# Reading the interface of a nanobody designed against a bacterioopsin activator

The target is an archaeal bacterioopsin activator/sensor histidine kinase: MTLRRDVLAAIDADRGAFRTRVSALIDEHDIDAVSVPTESDSPAVSAPAASDHPADRTEREAVLVDRVRALDDFPLGLTLTGPAYRDTPVVYVNRWFREWTGYALDELRGRNPRLFQAPDADADARADFREALSTWSTVTVELRNRRRDGTPFASRVSLRPLFGDAGTVTHWIAAQEPEPL

The starting nanobody, numbered straight along its chain, is: QVQLVESGGGSVQAGGSLRLSCAASGRFLFALTVAWFRQAPGKERENVAVIRGFRDSTYYAESVKGRFTISRDNAKNTVYLQMNSLKPEDTAVYYCAATRRPYRNFDLPEKYSYWGQGTQVTVSS

Structure prediction before any mutation:
């Protein structure tokens, strides 16, 4: 339906389904000039491991990062984070959004994505995020964000929990469509 | 909102040159796909040139290839169209347009979200 929703579902896709889902959404949304890596361009592309064990989490996280990295040139912002109990620390942000915002990945990794928000960001939108994080549910909000140089922009942001095998949320993925103000 | 303002239009004899400018409000022009379109009296608006966001890859309509050059100056937040070897058939109102999304069929006006008011170019024989 929406590009944001379709992209989030593709990142959460079962083993072997990622490429097919991305190809479908590129055609459905008439997207130009997007590369999707082959199986050989990614470490063993499989469904992310759904275990809480640290080594399994590392492998699962690597698969999720590779999926988001495959969408580095995709024309929306993608932010992968760890779990809410660690304050959703950034794991990876696609190149398109790094270039839109002006942040290098080193400046983002480990920090909470609220760093993008403008000081006057809507309190209701922030409350909706907190509720979704606590209830492990999806949410879409509109936020006022800022580039690294302070330039404001608007974003419609969709957030999706990524569940592990133990039934807990191990990561979160956000997709946003920034617009100039 | 992105506001686009064209300038640099005018009258010139065939074989002459003009440089059109498209200045943008805000500092997002580097991220936008920007195109020049033109519309001659009684004709449909047609794509002339495109410069893509971030990577600055370009496209030109066959009728202007080799004569027109599109470029971007991010420091001035401006896109230019250098028009050389002008012909009477280049006479038109020229429009600057931009979009956040790099659609297929970027030669179609409906793919663009932001438009300038246009600037007249007249090439006399």
């Amino acid at each position: 339906m929406t590009l944001r929703r379709d992209v989030l579902a593709a990142i959460d896709a079962d083993r072997g389904a990622f490429r097919t889902r991305v190809s479908a959404l590129i055609d459905e949304h008439d997207i130009d000039a997007v590369s999707v890596p082959t199986e050989s361009d990614s470490p063993a592309v499989s469904a992310p491991a759904a275990s809480d064990h640290p080594a399994d989490r590392t492998e699962r996280e690597a698969v999720l990062v590779d999926r988001v990295r495959a969408l580095d040139d995709f024309p929306l912002g993608l932010t992968l984070t760890g779990p809410a109990y660690r304050d959703t620390p950034v794991v990876y942000v696609n190149r398109w959004f790094r270039e839109w915002t002006g942040y290098a990945l080193d400046e983002l990794r480990g920090r909470n994505p609220r760093l993008f928000q403008a000081p006057d960001a809507d309190a209701d939108a922030r409350a909706d995020f907190r509720e979704a994080l606590s209830t492990w549910s999806t949410v879409t909000v509109e936020l006022r964000n800022r580039r690294r140089d302070g330039t404001p922009f608007a974003s419609r942001v969709s957030l999706r929990p990524l569940f592990g095998d133990a039934g807990t949320v191990t990561h979160w993925i956000a997709a946003q469509e920034p617009e100039p103000l | 909102q992105v506001q686009l303002v064209e300038s640099g239009g005018g009258s010139v004899q065939a074989g002459g040159s003009l440089r059109l400018s498209c200045a943008a409000s805000g500092r997002f022009l580097f991220a936008l796909t920007v195109a020049w379109f033109r519309q001659a009296p009684g004709k449909e608006r047609e794509n002339v040139a495109v410069i893509r966001g971030f990577r600055d890859s370009t496209y030109y309509a066959e009728s202007v290839k080799g004569r027109f050059t599109i470029s971007r100056d991010n420091a001035k937040n401006t896109v230019y169209l250098q028009m050389n070897s002008l012909k009477p058939e280049d006479t038109a109102v020229y429009y600057c347009a931009a979009t956040r999304r790099p659609y297929r069929n970027f030669d179609l006006p409906e793919k663009y979200s932001y438009w300038g008011q246009g600037t007249q170019v007249t090439v006399s024989s």

All structures and binding outcomes here are computed, and none has been checked by experiment.

1. How does the R52N and R100N mutant compare with the parent sequence, meaning the best design so far? Its predicted affinity falls short. In the parent, R52 in CDR2 forms a salt bridge with target D32. R100 in CDR3 pairs with target E179, rests against W100 and E177, and hydrogen bonds to the backbone of P75 and P178. Asparagine is shorter and uncharged, so neither salt bridge can survive. The mutant has no reliable pose, and the cost cannot be divided between the substitutions.

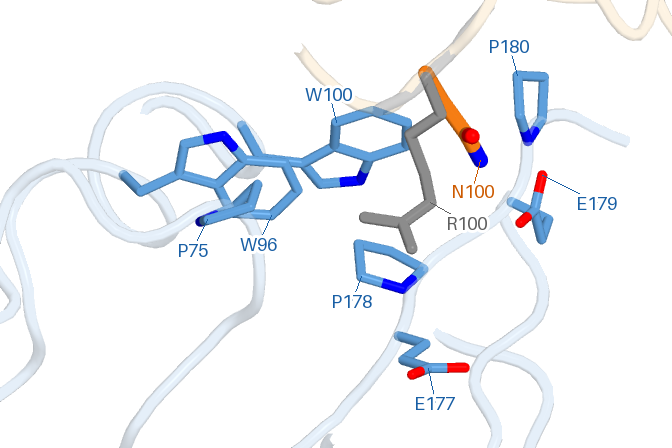
R100N, laid onto the earlier pose near target W100, E177 and E179, with the old side chain gray, the new one orange and target residues blue. In every panel, a dashed line is a polar contact in that particular model; a bond that most other predictions lack is treated as absent in the text.

2. Following F30L, how does the nanobody bind? It is predicted to bind worse than the parent. F30 in CDR1 lies against target R147, and an aromatic face is a good partner for arginine's flat, charged tip. Leucine keeps the hydrophobicity but gives up the ring. That may be the problem, though the mutant's placement is too uncertain to tell.

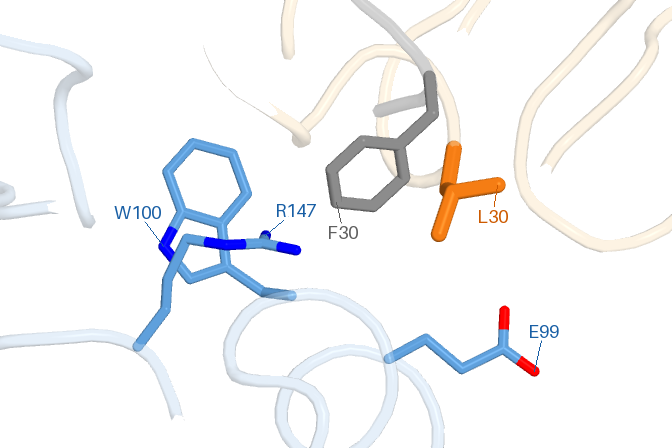
F30L beside target E99, W100 and R147.

3. Would swapping in R52Y and Y103N improve the design? No, the prediction is a setback. Tyrosine cannot reproduce the binder's salt bridge from R52 to target D32, while Y103 in CDR3 only grazes target H29, D30 and D32. The lost charge is a plausible cause, but these substitutions arrive together and yield no trustworthy pose.

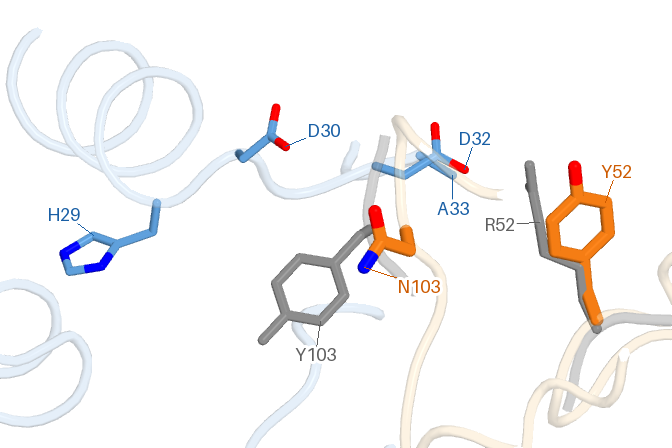
R52Y and Y103N, laid onto the earlier pose near target H29, D30 and D32.

4. Does combining F30Q with F106H raise, lower or preserve binding? It lowers predicted binding. Glutamine replaces the ring that meets target R147 with a flexible polar chain, and histidine replaces a CDR3 residue that just brushes target D32. No convincing pose emerges. The result fits a preference for phenylalanine at binder position 30 without isolating it.

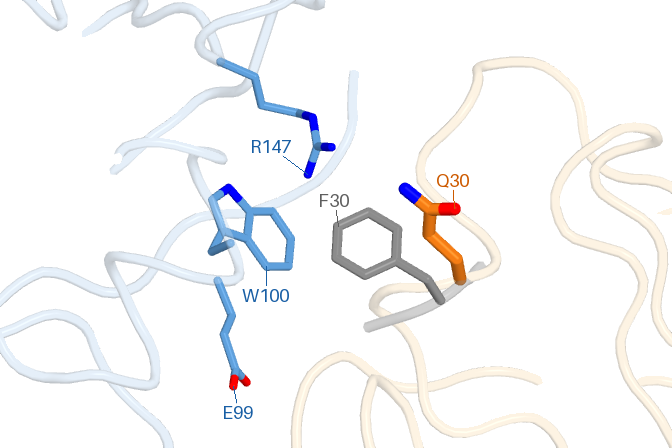
F30Q near target E99, W100 and R147.

5. Does R100F weaken the interaction? No, the modelled interaction tightens, and this mutant becomes the parent sequence. The arginine's salt bridge to target E179 and its hydrogen bonds to the target backbone disappear, and the new ring settles against target W100 and P180. Elsewhere, binder V2 leaves target P180, binder F28 leaves F153, and binder R101 loses its salt bridge to E177. Nonpolar packing against tryptophan and proline seems to be worth more here than all those contacts, perhaps because polar groups must shed water to pair up.

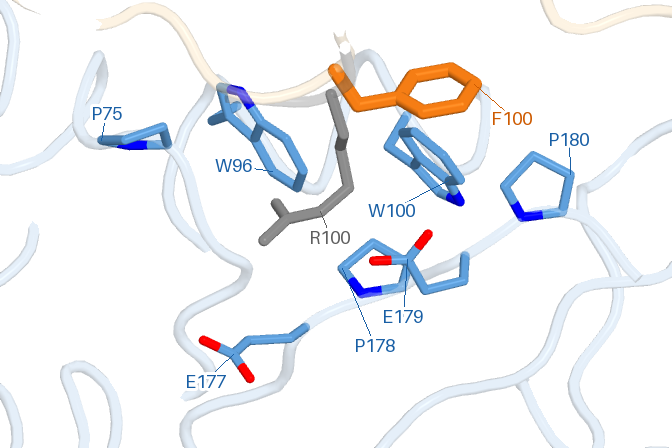
R100F among target P75, W100, E177, E179 and P180.

6. What impact does F30Y have on binding strength? Predicted strength decreases, so F30 stays. In the current parent, binder F30 touches target W100 as well as R147. Tyrosine keeps both and adds hydrogen bonds to R147 and the W100 backbone. The contacts do not explain the decline, a reminder that extra hydrogen bonds need not make a better design.

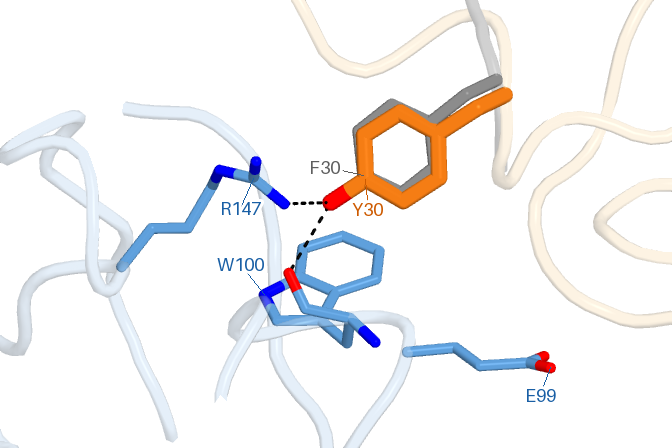
F30Y next to target E99, W100 and R147.

7. How does the F100W and R104K mutant compare with the parent? Its predicted affinity falls far short. Tryptophan puts a larger ring where binder F100 meets target W100 and P180. R104, in CDR3, forms a salt bridge with target D27 and hydrogen bonds to the backbone of target D30 and I31. Lysine keeps the charge but offers fewer hydrogen bond donors. Crowding or lost polar contacts could be responsible, and without a dependable pose the question stays open.

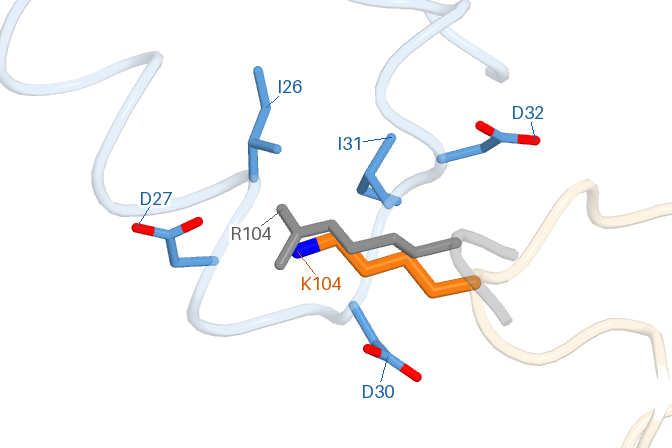
R104K by target I26, D27, D30, I31 and D32.

8. Following F30Y and F100H together, how does the nanobody bind? It is predicted to bind far worse, and it finds no settled pose. F30Y alone caused a milder decline, so histidine probably adds to the harm. Its smaller, more polar ring may suit the surface of target W100 and P180 less well than phenylalanine does.

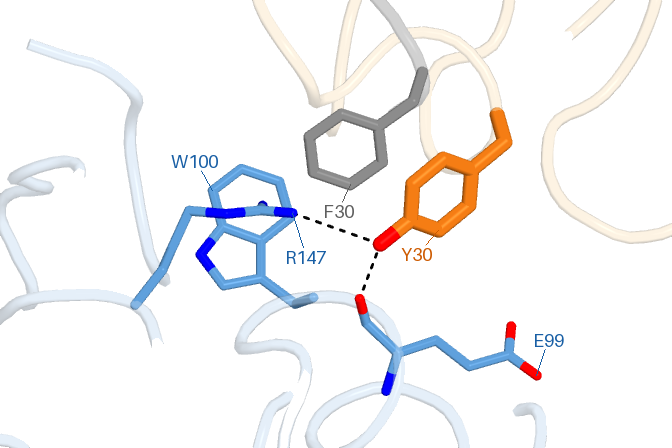
F30Y in the double mutant, near target E99, W100 and R147.

9. Would swapping in K111E improve the design? No, it is a large predicted setback. K111 in CDR3 forms a salt bridge with target D30, in a stretch that also carries D27 and D32. The mutant cannot be placed with confidence, but the likely reason is simple: glutamate removes an attraction and brings negative charge to an acidic surface.

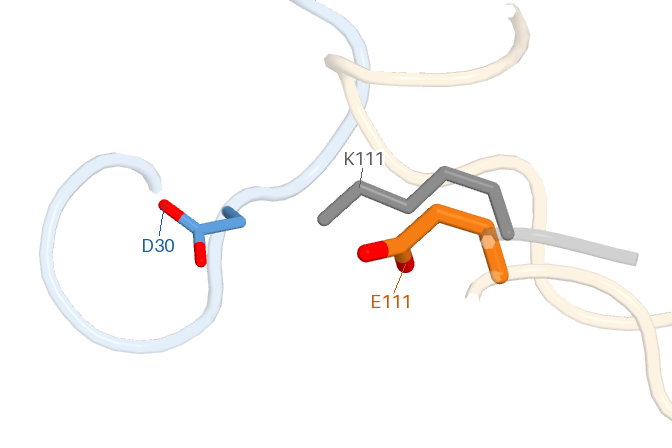
K111E and target D30.

10. Does F106K raise, lower or preserve binding? It raises predicted binding, and the substitution is carried forward. Neither side chain holds a steady contact with the target in this comparison. The changes are in neighbouring binder residues: R101 regains its salt bridge to target E177, N105 packs against target D30 and hydrogen bonds to it through the backbone, and R104 loses its bond to the target I31 backbone. Lysine may help indirectly, by shifting CDR3 or by adding positive charge near the acidic stretch.

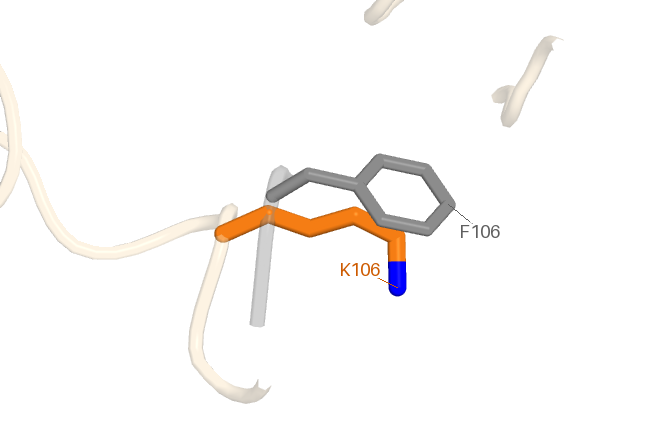
F106K, with no target residue close enough to be drawn.

11. Do A31F and R55H together weaken the interaction? No, it is predicted to tighten greatly, and both join the parent sequence. In CDR1, A31 touches only target W100, whereas F31 spreads across W96, E99 and W100 on the same helix. In CDR2, R55 forms salt bridges with target D73 and E99 but sits close to the like charge of target R95. H55 instead packs against target V34 and D73 and hydrogen bonds to D73. Binder F54 also gains target D73 and R95, binder R27 gains a backbone hydrogen bond to R147, and binder F30 lets go of W100 and R147. Fuller coverage of the helix and relief of repulsion could both contribute.

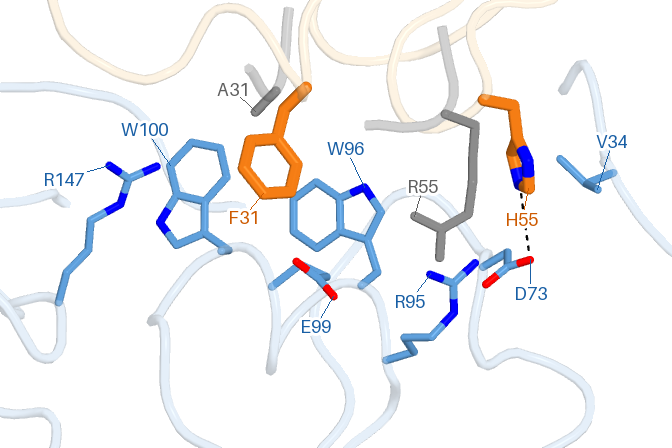
A31F and R55H with target V34, D73, R95, W96, E99 and W100.

12. What impact does H55D have on binding strength? Predicted strength decreases sharply. Aspartate loses the histidine's packing and hydrogen bond with target D73 and only skims V34. Although target R95 is nearby, acidic D73 seems to matter more, and it would repel the new carboxylate.

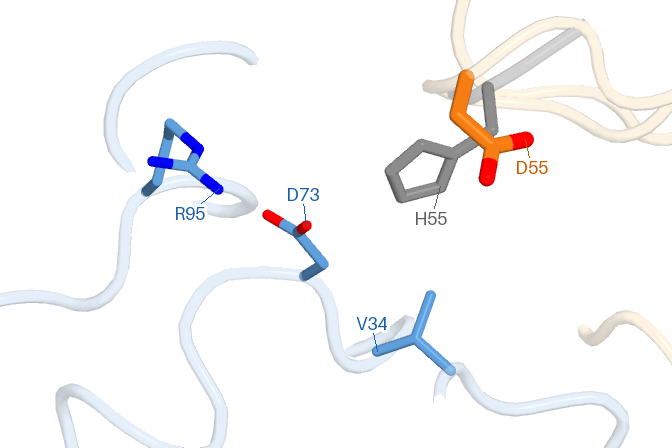
H55D near target V34, D73 and R95.

13. How does the P102L mutant compare with the parent? Its predicted affinity is far lower. Like the proline, leucine at this CDR3 position rests on target P75 and makes a backbone hydrogen bond with target D32. Around it, binder R101 loses its packing on target L3 and I31, and binder N105 loses its backbone hydrogen bond to D30, while binder F30 picks up E99. Proline restricts the backbone, so its role may be to hold the loop in a shape that serves its neighbours.

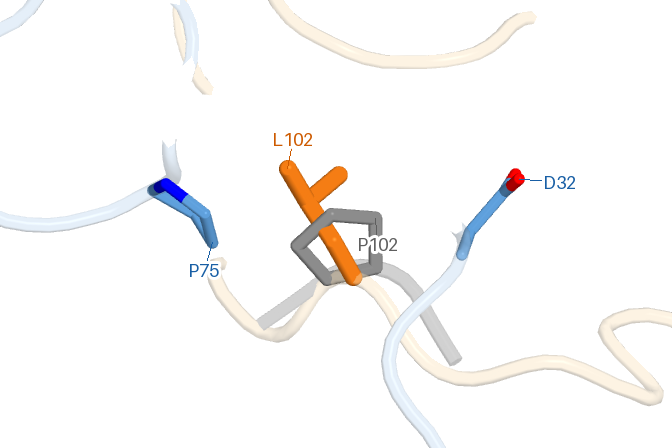
P102L alongside target D32 and P75.

14. Following H55L and R104K, how does the nanobody bind? It is predicted to bind worse. L55 still touches target D73 but loses the hydrogen bond and the contact with V34. K104 keeps the salt bridge to target D27, the backbone bond with D30 and packing on D30 and I31. It lacks the arginine's salt bridge to D30 and its contacts with target I26 and D32. Both sites lose interactions, so neither can take the blame alone.

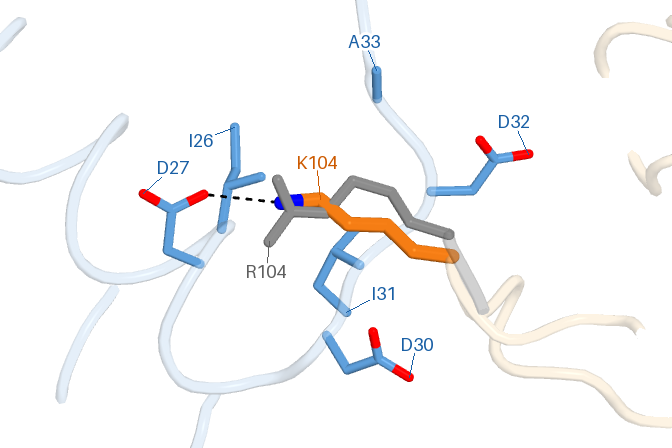
R104K against target I26, D27, D30, I31 and D32.

15. Would swapping in F31A improve the design? No, it is a predicted setback. Alanine keeps only target W100, giving up W96 and E99. Binder F30 moves onto E99 and W100 but apparently cannot compensate. Because H55 stays in place, this reversal shows that F31 makes its own contribution to the predicted binding.

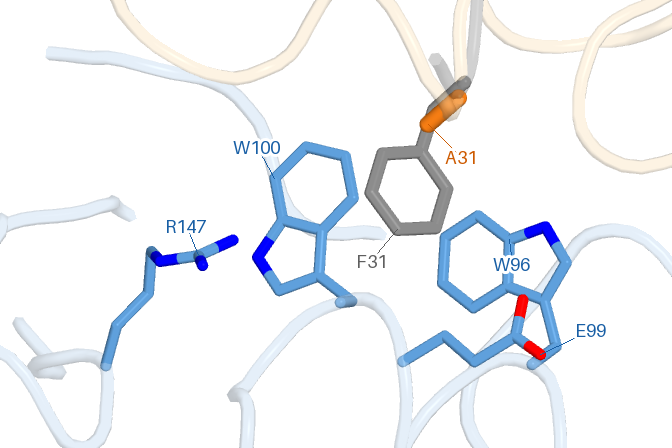
F31A facing target W96, E99, W100 and R147.

The best design overall is mutant 11, which carries A31F, R55H, R100F and F106K. It has a confidently modelled interface and is predicted to bind far better than the start: QVQLVESGGGSVQAGGSLRLSCAASGRFLFFLTVAWFRQAPGKERENVAVIRGFHDSTYYAESVKGRFTISRDNAKNTVYLQMNSLKPEDTAVYYCAATFRPYRNKDLPEKYSYWGQGTQVTVSS

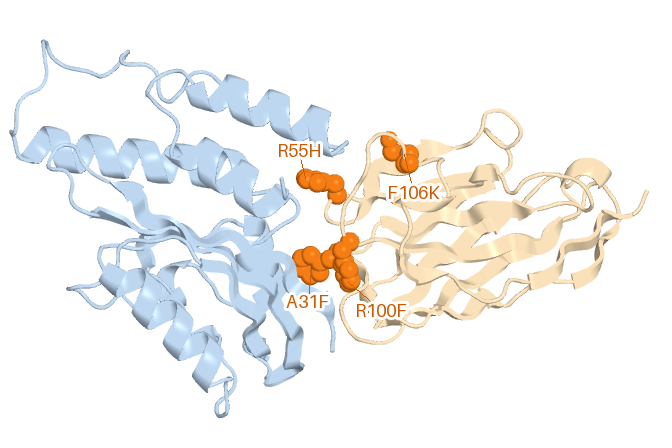
The whole final complex, with the target pale blue, the binder pale orange and the side chains that differ from the start as orange spheres.

What does this target want from a binder? The predictions favor aromatic packing around its W96, W100 and P180, supplied by binder F28, F31, F54 and F100. Single substitutions support phenylalanine at 31 and 100, while F28 and F54 are supported only by their modelled contacts. At binder position 55, histidine looks well suited, reaching target V34 and D73 without placing an arginine beside target R95.

Along the target's D27, D30 and D32, the predictions favor positive charge, from binder R52, R104, K111 and K106, which pairs with D32 in the final model. R52 and R104 are only ever changed alongside other residues, so their individual importance is less certain. Binder R101 pairs with target E177, and P102 appears to keep CDR3 in shape.

The predictions argue against acidic residues at binder positions 55 and 111, leucine in place of P102, and shrinking F31 to alanine. They also disfavor leucine or tyrosine at 30, though those comparisons come before F31 is in place.